The target was a TfoX N-terminal domain-containing protein from Bacteroidota.

Target sequence: MKISLLKAFFAKFNSKNYFMAYSTDLADRIRERLSEVAGIEVSEKKMFSGLSFLVNGKMCINVSHDNLMCRYDPDLEEEVSEKNGFLPMMMKGKQLKGYCYVEPAGFQKPDDFEYWIKICLEYNSIAKASKKK

Starting antibody Fv, numbered sequentially along each chain: VH: EVQLVQSGAEVKKPGESLKISCKGSGYNENDLYLGWVRQMPGKGLEWMGMIFIYYGITRYSPSFQGQVTISADKSITTAYLQWSSLKASDTAMYYCARISDFPDDDDPEPWGQGTLVTVSS VL: DIVMTQTPLSSPVTLGQPASISCRSSQSADDIFFFNSVSWLQQRPGQPPRLLIYKVDHRASGVPDRFSGSGAGTDFTLKISRVEAEDVGVYYCMQGYDFTITFGGGTKVEIK

All structures and outcomes here were predicted by computation, with each variant judged at its modelled interface, and none was measured.

Heavy-chain D105A with light-chain F35G was predicted to impair binding. D105 had rested against target M91, and F35 against target M47 and F48. The variant had no reliable pose, but shortening both side chains plausibly cost this packing.

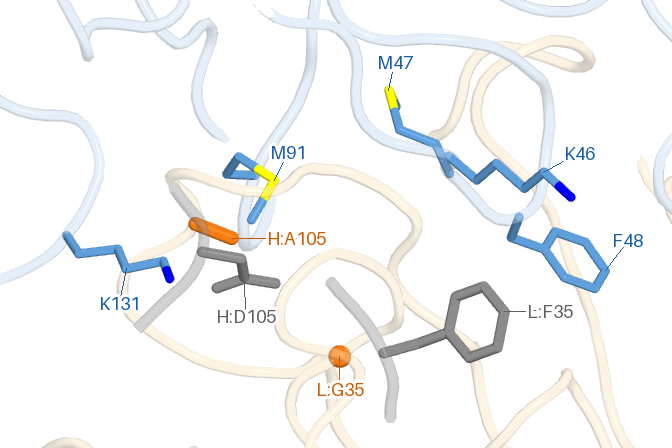
Heavy-chain D105A and light-chain F35G are shown with target M47, F48 and M91, with old side chains gray, new ones orange and target residues blue. Here and below, any dashes link polar atoms that lie close in one sampled model; a bond that most other predictions lack is treated as absent in the text.

Heavy-chain I57T with light-chain F99L left predicted affinity about level, so the start remained the incumbent. T57 reached target M20, where isoleucine had made no lasting contact. L99 kept target F48 but exchanged M20 for F19, one hydrophobic partner for another.

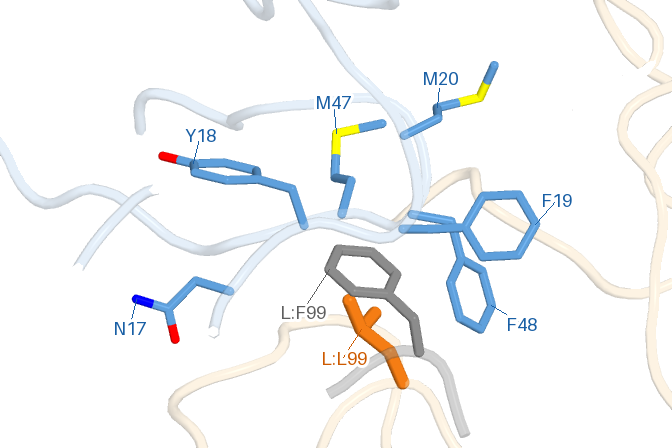
Light-chain F99L is shown with target F19, M20 and F48.

Heavy-chain D101Y with light-chain D31R was computed to be highly unfavorable. In CDR-H3, D101 had packed against target M47, F48 and S49, hydrogen-bonding to the F48 and S49 backbone and the S49 side chain, whereas D31 only grazed target K45. Tyrosine probably could not replace that compact acceptor, though the mutations were not separated and the new pose was uncertain.

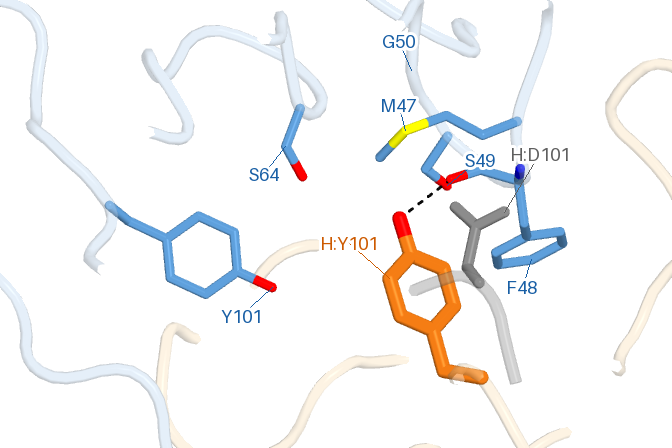
Heavy-chain D101Y is shown with target M47, F48 and S49.

Heavy-chain S100K and D104Y together underperformed in silico. S100 had brushed target F48, and D104 had hydrogen-bonded to target Y99. Two larger side chains may have crowded CDR-H3, but no dependable pose emerged to confirm it.

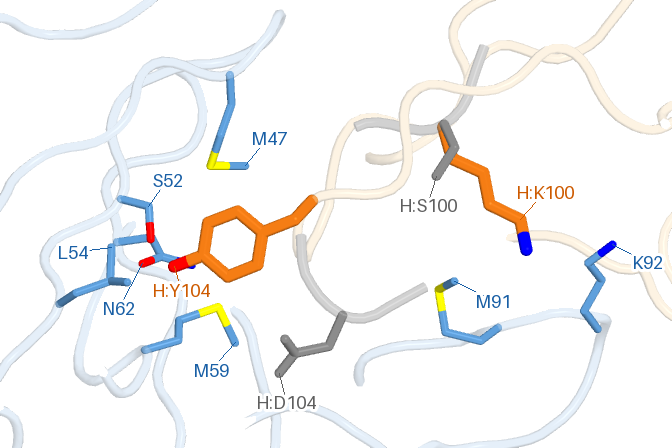
Heavy-chain S100K and D104Y are overlaid on the earlier pose, with target M47, M59 and M91.

For heavy-chain Y33K with light-chain R59Y, predicted affinity was lower. Y33 had lain against target S49 and hydrogen-bonded to H65, while R59 had no regular partner. Losing the aromatic ring seemed the likelier cause, although the variant could not be placed confidently.

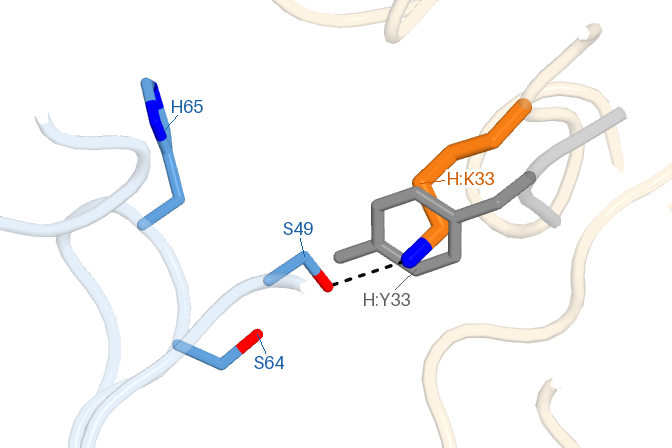
Heavy-chain Y33K is shown with target S49 and H65.

Heavy-chain D101W and P108R were predicted to diminish binding sharply, leaving no trustworthy pose. P108 had only skimmed target K92. As with tyrosine, a bulky ring at 101 presumably sacrificed the aspartate's hydrogen bonds to the target's F48–S49 loop.

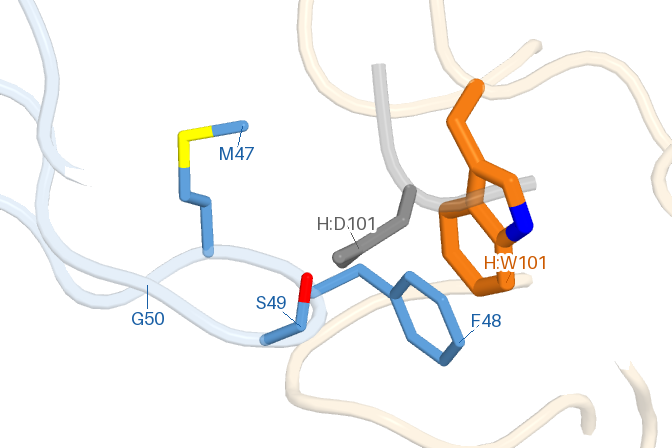
Heavy-chain D101W is shown with target M47, F48 and S49.

Heavy-chain E29D and I57D were predicted to improve binding, and this variant became the incumbent. Neither original residue had engaged the target consistently. D29 now packed against target M90 and M91 and hydrogen-bonded to the K92 and G93 backbone, while D57 hydrogen-bonded to target H65. The pose shifted, bonding heavy-chain N30 to the target's P88 backbone. These gains apparently outweighed the hydrogen bonds lost from heavy-chain Y33 to target H65 and from heavy-chain D101 to target S49.

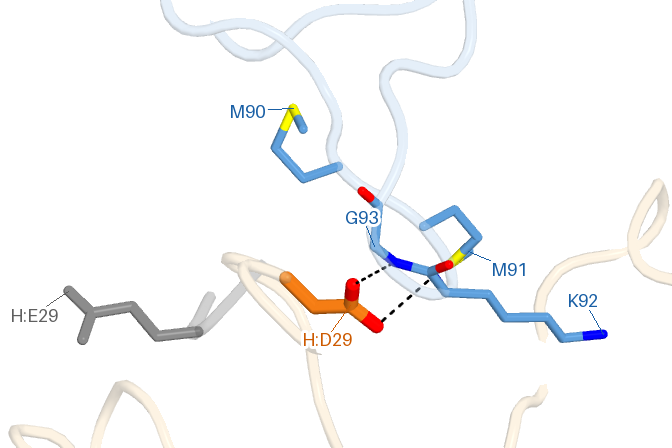
Heavy-chain E29D is shown with target M90 through G93, the old binder overlaid on the new pose.

Heavy-chain P108R with light-chain D98F underperformed the new incumbent in silico. R108 met target K92 as faintly as proline had. F98 gained a contact with target K46, but heavy-chain I99 came away from target F48, perhaps a more valuable partner.

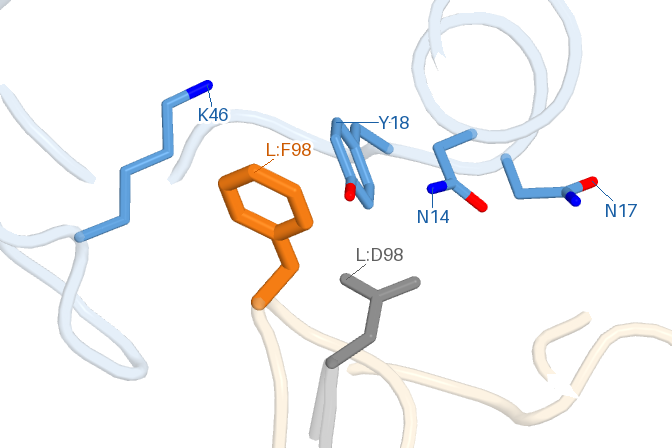
Light-chain D98F is shown with target Y18 and K46.

Heavy-chain R98D and D105W were computed to be roughly neutral and were not kept. D98 removed a positive charge beside target K92, while W105 gave up a salt bridge to that lysine to spread across target M91, K92, K94 and L96. Lost contacts between CDR-H3 and target M47 and F48 may have offset any benefit.

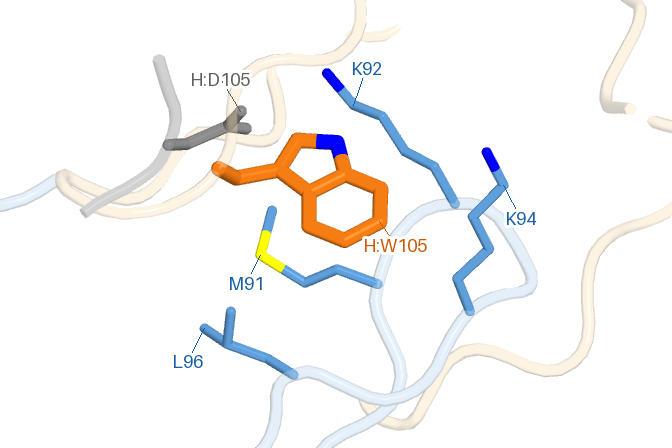
Heavy-chain D105W is shown with target M91, K92, K94 and L96.

Light-chain H58D and F99L were predicted to boost binding, and both were carried forward. The contacts did not explain why: neither residue at 58 held the target, and leucine packed against target F48 as phenylalanine had. Since F99L had earlier been part of a neutral pair, added negative charge facing a lysine-rich target was one possible reason.

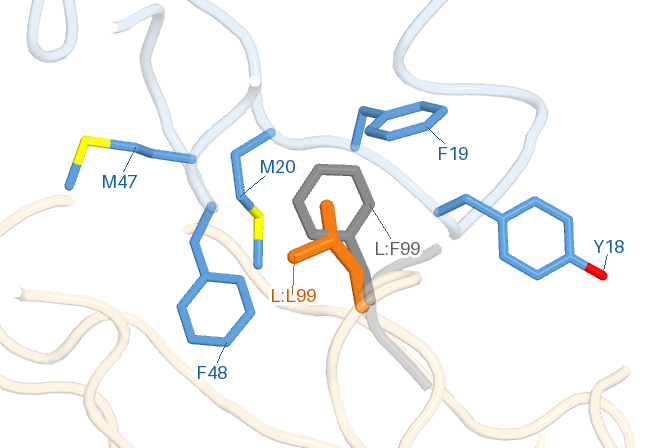
Light-chain F99L is shown with target M47 and F48.

Heavy-chain Y33W with light-chain F35G made little difference to predicted affinity, and the incumbent stayed. Tryptophan preserved the tyrosine's packing against target F48 and hydrogen bond to S49, and added M20. By then F35 had no stable contact, which may explain why its removal was tolerated.

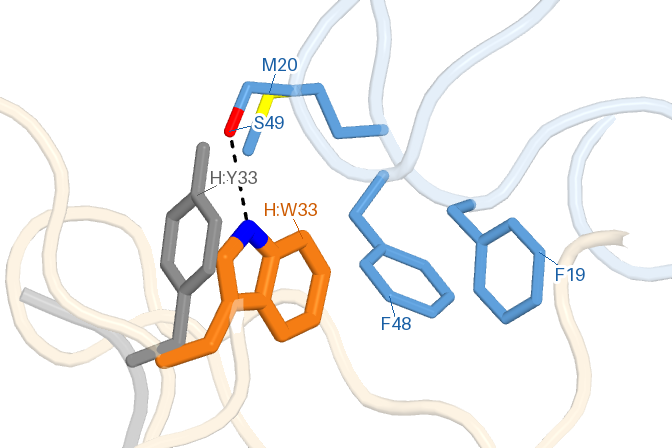
Heavy-chain Y33W is shown with target M20, F48 and S49.

Heavy-chain D31P with light-chain F35E was computed to be unfavorable. Proline replaced glancing contacts with packing against target M89, M91 and Y101, while position 35 stayed unengaged. However, heavy-chain Y33 lost its bond to target S49 and heavy-chain F102 left target M59, suggesting that the change disturbed the surrounding loops.

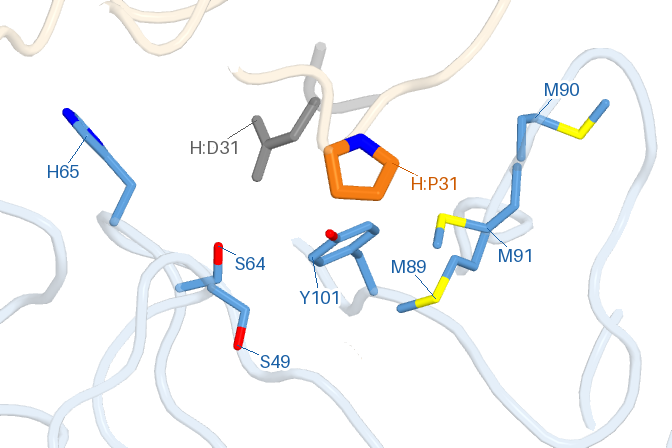
Heavy-chain D31P is shown with target M89, M91 and Y101.

With heavy-chain D105E and light-chain F33T, predicted affinity was lower. D105 had packed against target M91 and formed a salt bridge with K92, and the longer glutamate did neither despite its matching charge. Gains elsewhere, including a hydrogen bond from the T33 backbone to target S130, evidently did not compensate.

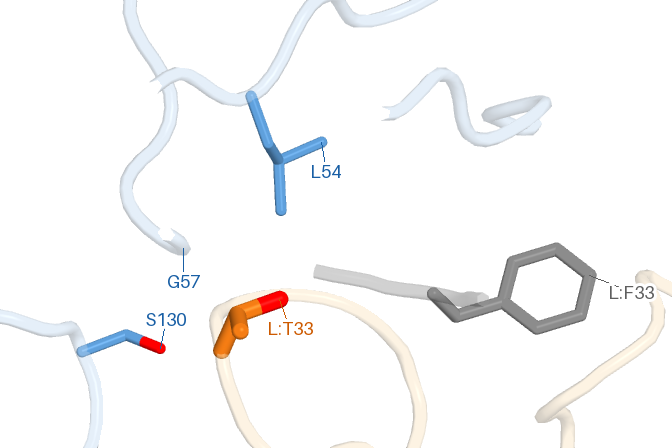
Light-chain F33T is shown with target L54 and S130, the old binder overlaid on the new pose.

Heavy-chain D105P with light-chain D57S was predicted to impair binding. The aspartates had formed salt bridges with target K92 and K133, respectively, and neither replacement held a contact as the pose moved. Losing both charge pairs and the packing of D105 against target M91 was a likely cause.

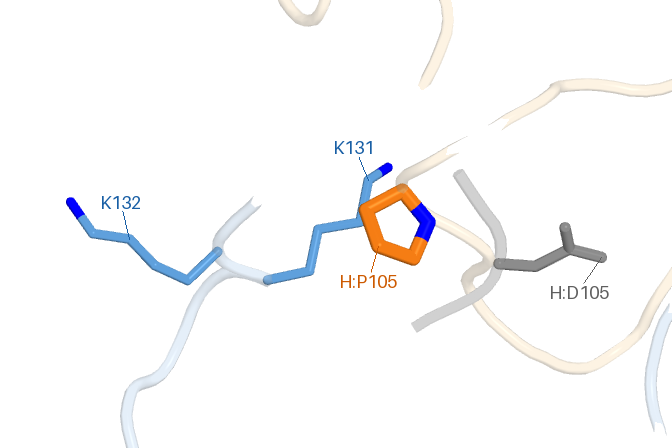
Heavy-chain D105P is shown with target K131 and K132, the old binder overlaid on the new pose.

Heavy-chain N30L with light-chain K55G underperformed severely in silico. N30 had hydrogen-bonded to the backbone of target P88 and M90 and leaned on target Y101, whereas K55 scarcely reached target K131. The pose was unresolved, but leucine's inability to form side-chain hydrogen bonds offered a reasonable explanation.

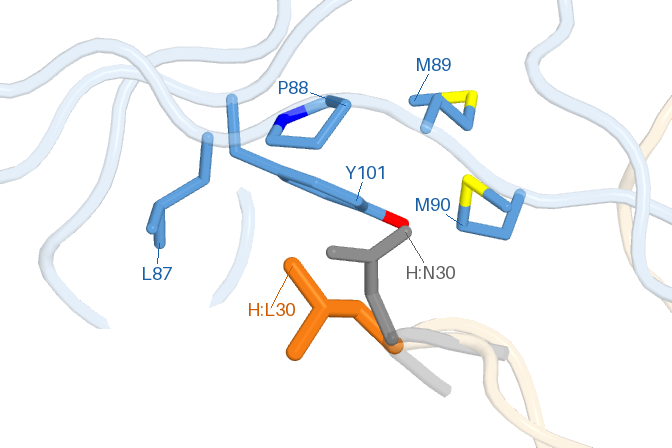
Heavy-chain N30L is shown with target P88, M90 and Y101.

Heavy-chain F52H and D104E outperformed the incumbent in silico and were retained. H52 kept target H65 while releasing M20 and F48. E104 preserved the hydrogen bond and packing with target Y99 and also reached L96, probably through its extra methylene. Heavy-chain D31 took over from Y33 in bonding to target S49, and Y33 bonded to the target's F48 backbone. Either mutation could have supplied the gain.

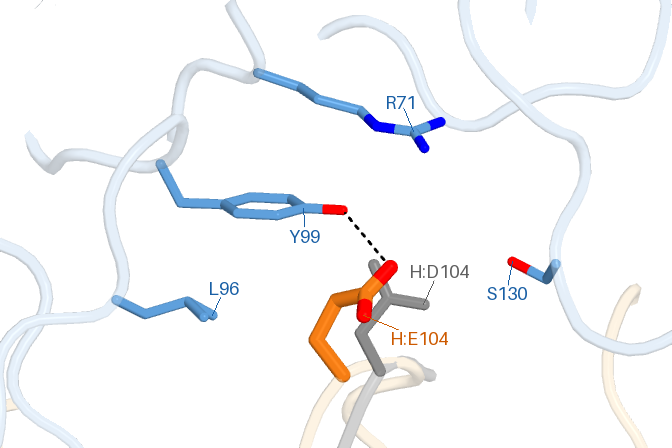
Heavy-chain D104E is shown with target L96 and Y99.

That variant was the best overall, with a confidently modelled interface and far higher predicted affinity than the start. It carried heavy-chain E29D, F52H, I57D and D104E, and light-chain H58D and F99L.

Final sequence: VH: EVQLVQSGAEVKKPGESLKISCKGSGYNDNDLYLGWVRQMPGKGLEWMGMIHIYYGDTRYSPSFQGQVTISADKSITTAYLQWSSLKASDTAMYYCARISDFPEDDDPEPWGQGTLVTVSS VL: DIVMTQTPLSSPVTLGQPASISCRSSQSADDIFFFNSVSWLQQRPGQPPRLLIYKVDDRASGVPDRFSGSGAGTDFTLKISRVEAEDVGVYYCMQGYDLTITFGGGTKVEIK

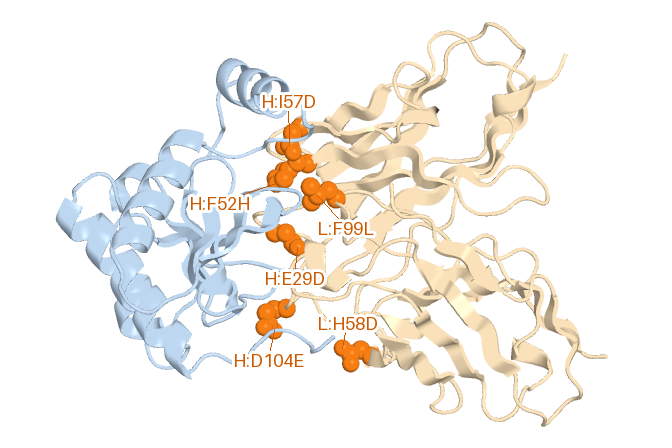
The final complex is shown with the target pale blue, the binder pale orange and side chains differing from the start as orange spheres.

Overall, the predictions favored short polar side chains against the target's loop backbone: heavy-chain D29 and N30 along target P88–K92, and heavy-chain D101 at target F48. Hydrophobic packing accompanied these bonds in the best design. Heavy-chain Y33, M50 and I99 and light-chain L99 surrounded target F48, while heavy-chain F102 lay against target M59, M69, M89, M91, L96 and Y99. Acidic residues completed the interface, with heavy-chain D57 at target H65, heavy-chain E104 at target Y99, and light-chain D57 and D58 both at target K131.

Because mutations came in pairs, the preferences at single positions remained inferences. On the heavy chain, the predictions favored an aromatic residue able to hydrogen-bond at 33 and a residue at 105 that stayed against target M91. They argued against lysine at 33, proline at 31 and tyrosine at 104, and most strongly against leucine at 30 or a large aromatic ring at 101.